# Reading a nanobody interface, one mutation at a time

The target is a DUF2849 domain-containing protein from Commensalibacter, possibly just one domain of it: MVTINKNAKEELKSVITANRFADGRVVWLTDQGYWSVKLEEAQVISSQSDLEFAQEQAKKDVAAQYIIDPYSVELNSNNIPLTTREQVRAFGPSTHPEFNPRSIQETIPNE

The starting binder is a nanobody of 112 residues: EVQLVESGGGLVQAGGSLRLSCVASGIDIDDNFMAWYRQPPGNERDWVATIYKDMTKYADSVKGRFTVSRDNAKNTLYLQMNSLEPEDTATYYCWDRDNLIWGQGTLVTVSS

Folding the sequences together gives this model.
């Protein structure tokens, strides 16, 4: 079950975010179909067909309990989330480093 | 048991074409995100393409030259590779993203 921002225009860029089920980490859907803790690895979606592809991937991953609460986040022309809430979620000064380094390898397919 | 078996690899001259096949058993490939990866000699596996139902997505390096498709009646995934270049030399793997199952691979060698 995927929450999609229906008001996003096709000319706007977006990424798909969720929380990883196993540890609650903020994650971002990559173009290879895995979920990364790094926003810079996220697929930047700028077409309706890529959005639909990403929505279906997220739906499958919710059903398989890999992630929870997927939704799209709009980006400005500099690839920064449009809202302060999403900027804090992605970059926030309260982000703990010990949750970042060891989780990245666990998101690689065939682990 | 899920099994994926690739075939169709071989030696081909630059500029040539090749079609790889991946026969699946134990799953319905139309229900899963299925992908092709390749591993150049001495390198890590690189994503090539993914297909789910009628939707496809490609790595930039192969866009316009490679086409992923499937035949649901034969439960077989295909990779049509055109305009091959020496840098396309790799072992090609079929991957079931949803079950996390790899095939054994098929070697493609592109000579100049």
């Amino acid at each position: 079950m995927v929450t999609i921002n229906k008001n996003a225009k096709e000319e706007l860029k977006s990424v798909i975010t969720a929380n990883r089920f196993a540890d609650g980490r903020v994650v971002w859907l990559t173009d290879q179909g895995y979920w990364s803790v790094k926003l810079e690895e996220a697929q930047v979606i700028s077409s309706q067909s890529d959005l639909e592809f990403a929505q279906e991937q997220a739906k499958k991953d919710v059903a398989a309990q890999y992630i929870i609460d997927p939704y799209s986040v709009e980006l400005n022309s500099n690839n920064i989330p449009l809202t302060t809430r999403e900027q804090v979620r992605a970059f926030g000064p309260s982000t703990h480093p010990e949750f970042n380094p060891r989780s990245i390898q666990e998101t690689i397919p065939n682990e | 048991e899920v099994q994926l078996v690739e075939s169709g690899g071989g030696l081909v001259q630059a500029g040539g074409s090749l079609r790889l096949s991946c026969v699946a058993s134990g799953i319905d490939i139309d229900d899963n995100f299925m992908a092709w990866y390749r591993q150049p000699p001495g390198n890590e596996r690189d994503w090539v393409a993914t297909i789910y139902k009628d939707m496809t997505k490609y790595a930039d390096s192969v866009k316009g030259r490679f086409t992923v498709s499937r035949d649901n009646a034969k439960n077989t995934l295909y990779l049509q590779m055109n305009s091959l270049e020496p840098e396309d030399t790799a072992t090609y793997y079929c991957w079931d993203r949803d079950n996390l199952i790899w095939g054994q691979g098929t070697l493609v060698t592109v000579s100049s």

Residues are numbered sequentially along each chain, with no antibody numbering scheme. Every structure and outcome here is computed, and none comes from a lab measurement.

The site includes a helical face of the target, carrying Phe53, Glu56, Gln57, Lys60 and Asp61, and the nearby stretch from Asp31 to Gly33. The nanobody meets it with all three CDR loops and with framework residue Trp47. Each variant is compared with the best design so far, initially the starting sequence.

## N32G

Gain, loss or no change from N32G?

Prediction: A large loss.

The binder's Asn32, in CDR1, only grazes target Lys60, yet with glycine there the model finds no convincing way to dock the nanobody. So faint a contact cannot explain that. Glycine may loosen the loop that positions the neighboring Phe33.

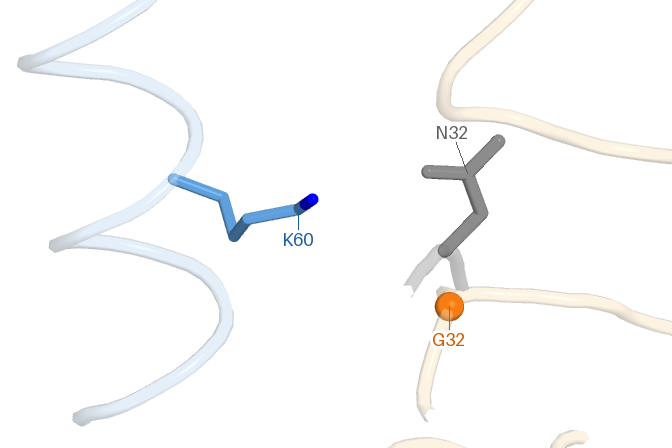
N32G near target Lys60, with the variant laid onto the earlier pose, the old side chain in gray, the new in orange and the target in blue. These views use one predicted model apiece and draw its polar contacts as dashes; the text counts only contacts that most of the models share.

## K57T

What verdict describes the binding consequence of K57T?

Prediction: Decline, and a steep one.

The binder's Lys57, in CDR2, lies against target Asp31 and Phe53 and hydrogen-bonds to Gln43 and the Asp31 backbone. Threonine yields no reliable complex. It is polar, but probably too short to reach those partners.

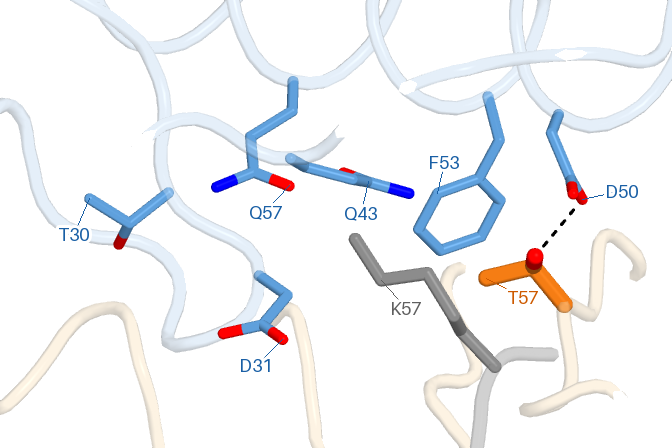
K57T with target Asp31, Gln43, Asp50 and Phe53.

## T50H

Does T50H improve recognition of the target?

Prediction: No, recognition worsens sharply.

The binder's Thr50, also in CDR2, rests against target Phe53. Histidine could in principle stack on that ring, but the docking becomes uncertain. A rigid imidazole may not fit the space threonine occupies.

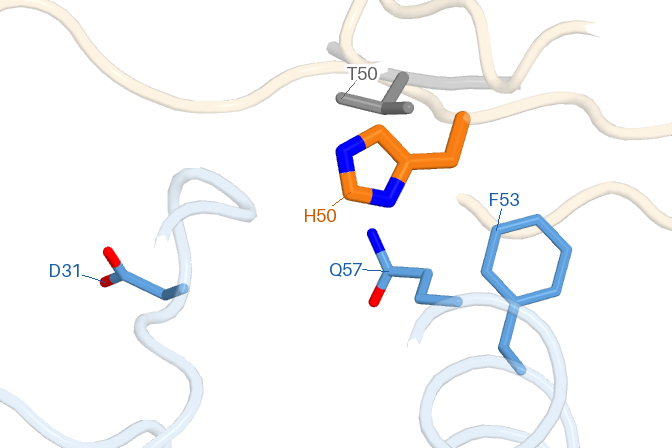
T50H with target Asp31, Phe53 and Gln57.

## K57R

Does K57R make this binder stickier to the target?

Prediction: No, far less sticky.

Arginine keeps the positive charge and the contact with target Phe53, and forms a salt bridge with Asp50. However, it gives up lysine's hydrogen bonds to Gln43 and the Asp31 backbone. Charge alone seems insufficient, perhaps because the broad guanidinium group cannot sit where lysine's compact tip does.

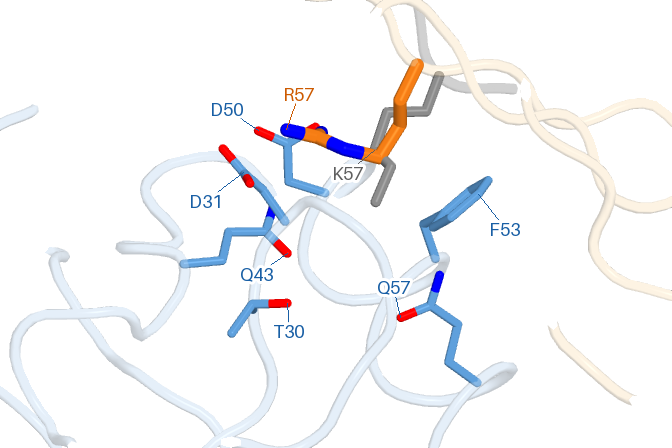
K57R with target Asp31, Gln43, Asp50 and Phe53.

## R97L

In which direction does R97L push binding?

Prediction: Steeply downward.

The binder's Arg97, in CDR3, links two parts of the site through a salt bridge to target Asp61 and a hydrogen bond to the Gly33 backbone. Leucine's side chain can make neither, which plausibly explains why no dependable pose emerges.

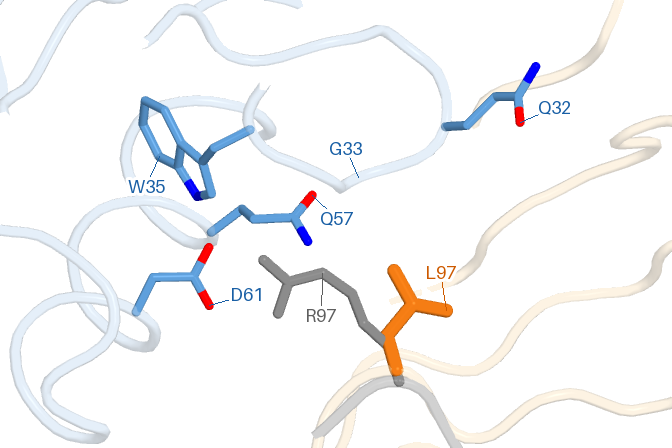
R97L with target Gly33, Trp35, Gln57 and Asp61.

## K57V

Is K57V a gain, a loss or no change?

Prediction: A heavy loss.

Valine is short and branched like threonine, and it too leaves the model unsure where the nanobody sits. It has neither lysine's reach nor a polar tip to offer target Gln43 and Asp31, so a small hydrophobic group looks poorly suited here.

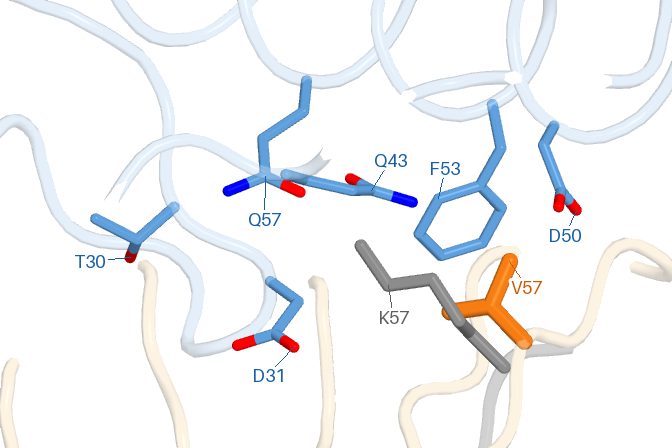
K57V with target Asp31, Gln43 and Phe53.

## W95V

What does W95V do to binding?

Prediction: Improvement.

Binder position 95, at the base of CDR3, makes no consistent contact with the target as either tryptophan or valine, so the contacts do not explain the gain. The smaller residue might let the loop settle more favorably. W95V is carried forward as the best design so far.

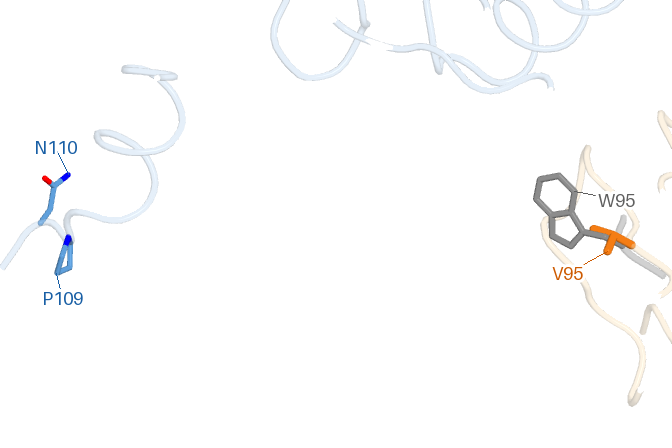
W95V with target Pro109 and Asn110.

## K57R on the W95V background

With Val95 in place, does K57R improve recognition of the target?

Prediction: No, recognition worsens.

Arginine again stays against target Phe53 and trades the hydrogen bonds to Gln43 and Asp31 for a salt bridge with Asp50. The penalty is milder this time, but the repeat suggests that the trade itself is unfavorable. Lys57 stays.

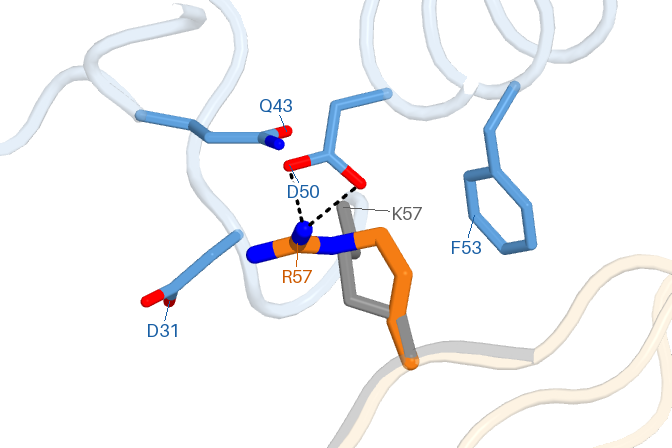
K57R with target Asp31, Gln43, Asp50 and Phe53, the old binder laid onto the new pose.

## T50R

Does T50R make the nanobody stickier?

Prediction: No, less sticky.

Where threonine touches only target Phe53, arginine also lies along Gln32 and Gly33 and hydrogen-bonds to Gln57 and the backbone of Asp31 and Gln32. The binder's Tyr52 gains contact with Phe53 too. But binder Lys57, though now resting against Gln43, loses its hydrogen bonds to that residue and to Asp31. The new side chain appears to compete with an existing one for the same patch.

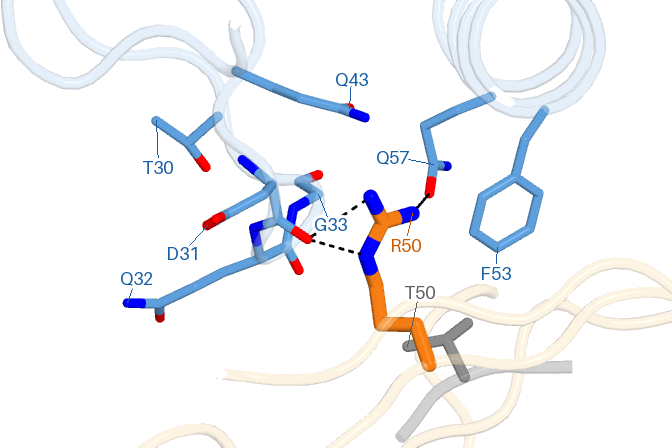
T50R with target Asp31, Gln32, Gly33, Gln43, Phe53 and Gln57.

## Y52Q

Which way does Y52Q push binding?

Prediction: Downward, by a long way.

The binder's Tyr52, in CDR2, lies against target Glu56 and Lys60. With glutamine, no credible docking remains. Although both target residues are charged, their side chains have hydrocarbon stems, which a flat ring probably covers better than a flexible amide does.

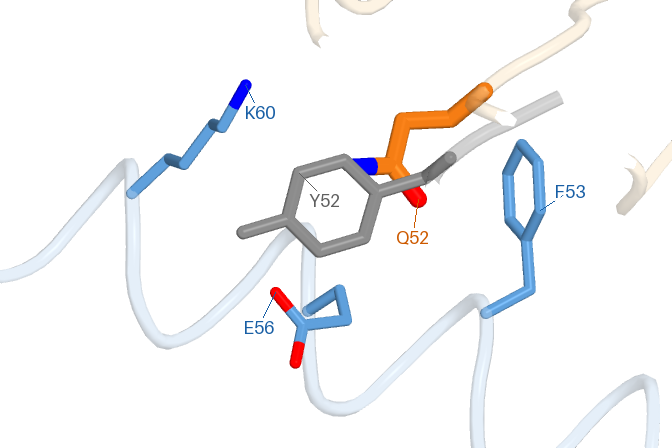
Y52Q with target Phe53, Glu56 and Lys60.

## L100W

Gain, loss or no change from L100W?

Prediction: A gain.

The binder's Leu100, in CDR3, hardly reaches target Tyr66. Tryptophan settles against both Tyr66 and Gly33, where the absence of a side chain likely leaves room for a broad ring.

The framework joins in, with binder Tyr37 hydrogen-bonding to the backbone of target Gln32 and the Trp47 backbone also bonding to that residue. Binder Lys57 loses its hold on target Asp31, so that contact appears dispensable in this arrangement. The best design so far now carries W95V+L100W.

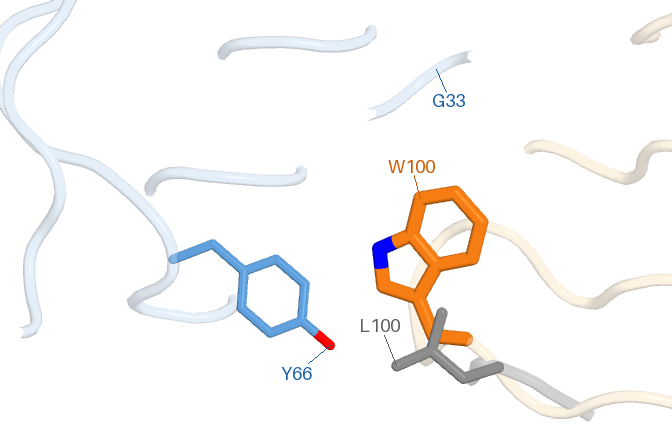
L100W with target Gly33 and Tyr66.

## F33I

What verdict sums up the effect of F33I on binding?

Prediction: Decline, a severe one.

The binder's Phe33, in CDR1, spans target Phe53, Glu56, Gln57 and Lys60. Isoleucine keeps only Gln57 and Lys60. Binder Tyr52 picks up contact with Phe53, but Trp47 loses its hydrogen bond to target Gln32 and Trp100 comes off Tyr66. The ring's breadth seems to seat the whole interface in a way that hydrophobicity alone cannot.

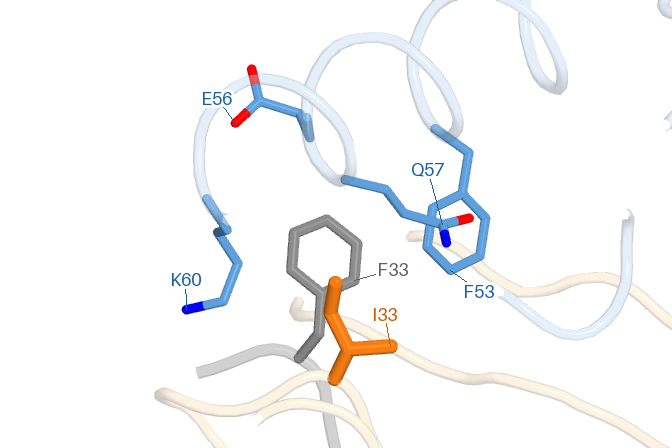
F33I with target Phe53, Glu56, Gln57 and Lys60.

## R97N

Does R97N confer better recognition of the target?

Prediction: No, recognition is much worse.

In the best design so far, Arg97 lies against target Gln57 as well as holding Asp61 and Gly33. Asparagine merely brushes Gln32, and the nanobody shifts. Binder Lys57 regains target Asp31, but Tyr37 and Trp47 lose their hydrogen bonds to Gln32, and Trp100 leaves Gly33. Taken with R97L, this suggests that the position needs length and positive charge, though neither variant separates the two.

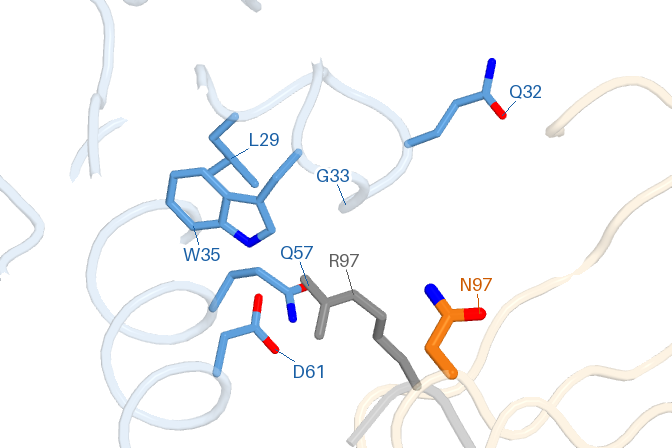
R97N with target Gln32, Gly33, Gln57 and Asp61.

## D31Y

Is the binder stickier with D31Y?

Prediction: No, it is less sticky.

The binder's own Asp31, in CDR1, hydrogen-bonds to target Lys60 through its backbone. Tyrosine preserves that bond and adds nothing, so the contacts leave the drop unexplained. Losing a negative charge in the vicinity of Lys60 may contribute.

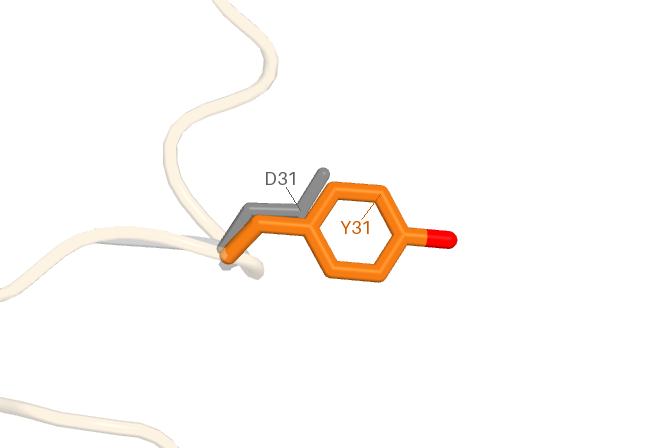
D31Y, with no target residue close enough to be drawn.

## N32D

In which direction does N32D move binding?

Prediction: Downward.

Aspartate at binder position 32 skims target Lys60 just as asparagine does. The neighboring binder Asp31 gains a salt bridge with Lys60, while binder Met55 loses contact with target Glu56. As with glycine, the cost may lie in how CDR1 is shaped, and the new salt bridge does not make up for it.

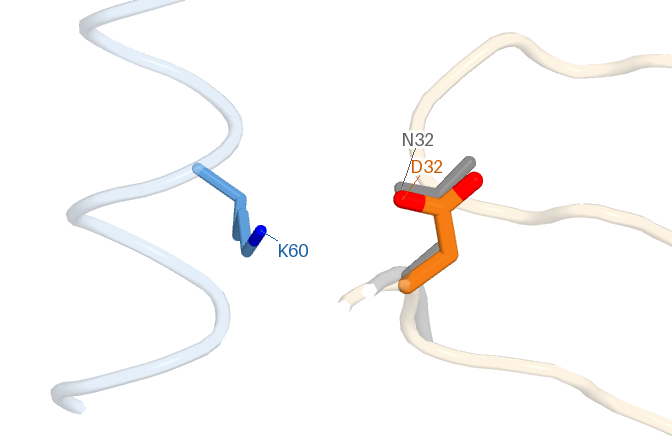
N32D near target Lys60, with the old binder laid onto the new pose.

## T50W

Does T50W bring a gain, a loss or no change?

Prediction: A loss.

Tryptophan keeps threonine's contact with target Phe53 and extends to Gln32 and Gly33. Meanwhile binder Lys57 swaps its hydrogen bond to Gln43 for a salt bridge with Asp50, echoing K57R. Histidine, arginine and tryptophan all fare worse than threonine, which suggests that bulk at position 50 crowds its surroundings.

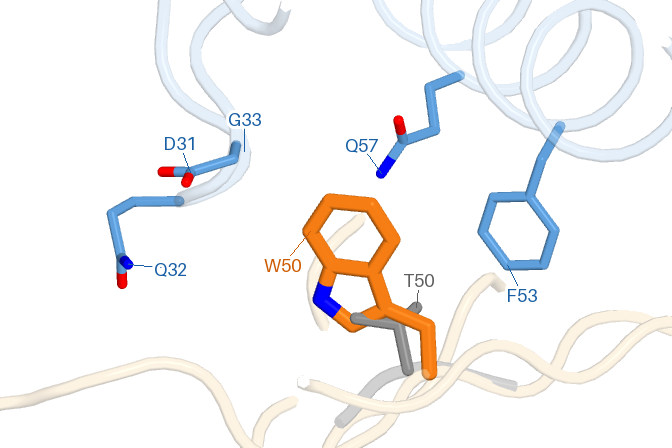
T50W with target Asp31, Gln32, Gly33, Phe53 and Gln57.

## The resulting design: W95V+L100W

The best design overall is W95V+L100W. It is predicted to bind far better than the starting nanobody, and its interface is modelled with confidence.

Its sequence is: EVQLVESGGGLVQAGGSLRLSCVASGIDIDDNFMAWYRQPPGNERDWVATIYKDMTKYADSVKGRFTVSRDNAKNTLYLQMNSLEPEDTATYYCVDRDNWIWGQGTLVTVSS

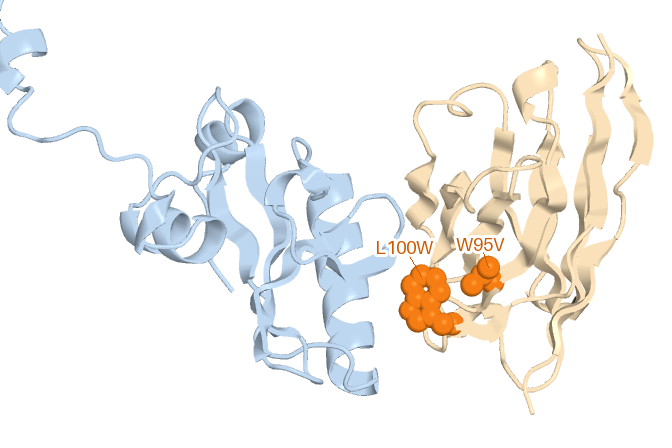
The final complex, with the target in pale blue, the binder in pale orange and the side chains changed from the start as orange spheres.

## What this target wants from a binder

The predictions favor aromatic rings on the helical face, with binder Phe33 across target Phe53, Glu56, Gln57 and Lys60, and Tyr52 against Glu56 and Lys60. They also favor tryptophan at position 100, covering target Gly33 and Tyr66, and valine over tryptophan behind the interface at position 95.

Long, positive side chains supply key polar links: binder Arg97 to target Asp61 and the Gly33 backbone, and binder Lys57 to Gln43. In the final model, binder Asp98 also pairs with Lys60 and hydrogen-bonds to Tyr66, Met55 rests on Phe53 and Glu56, and Tyr37 and Trp47 hold Gln32, though none of these was mutated.

The predictions argue against enlarging the binder's Thr50, shortening Lys57 or Arg97, or removing the rings at 33 and 52. Binder Asp31 and Asn32 also do better than the replacements tried, despite their light contacts. Extra contacts are no guarantee of progress here: every variant in which position 57 gives up its hydrogen bond to target Gln43 is predicted to bind worse, even when a salt bridge takes its place.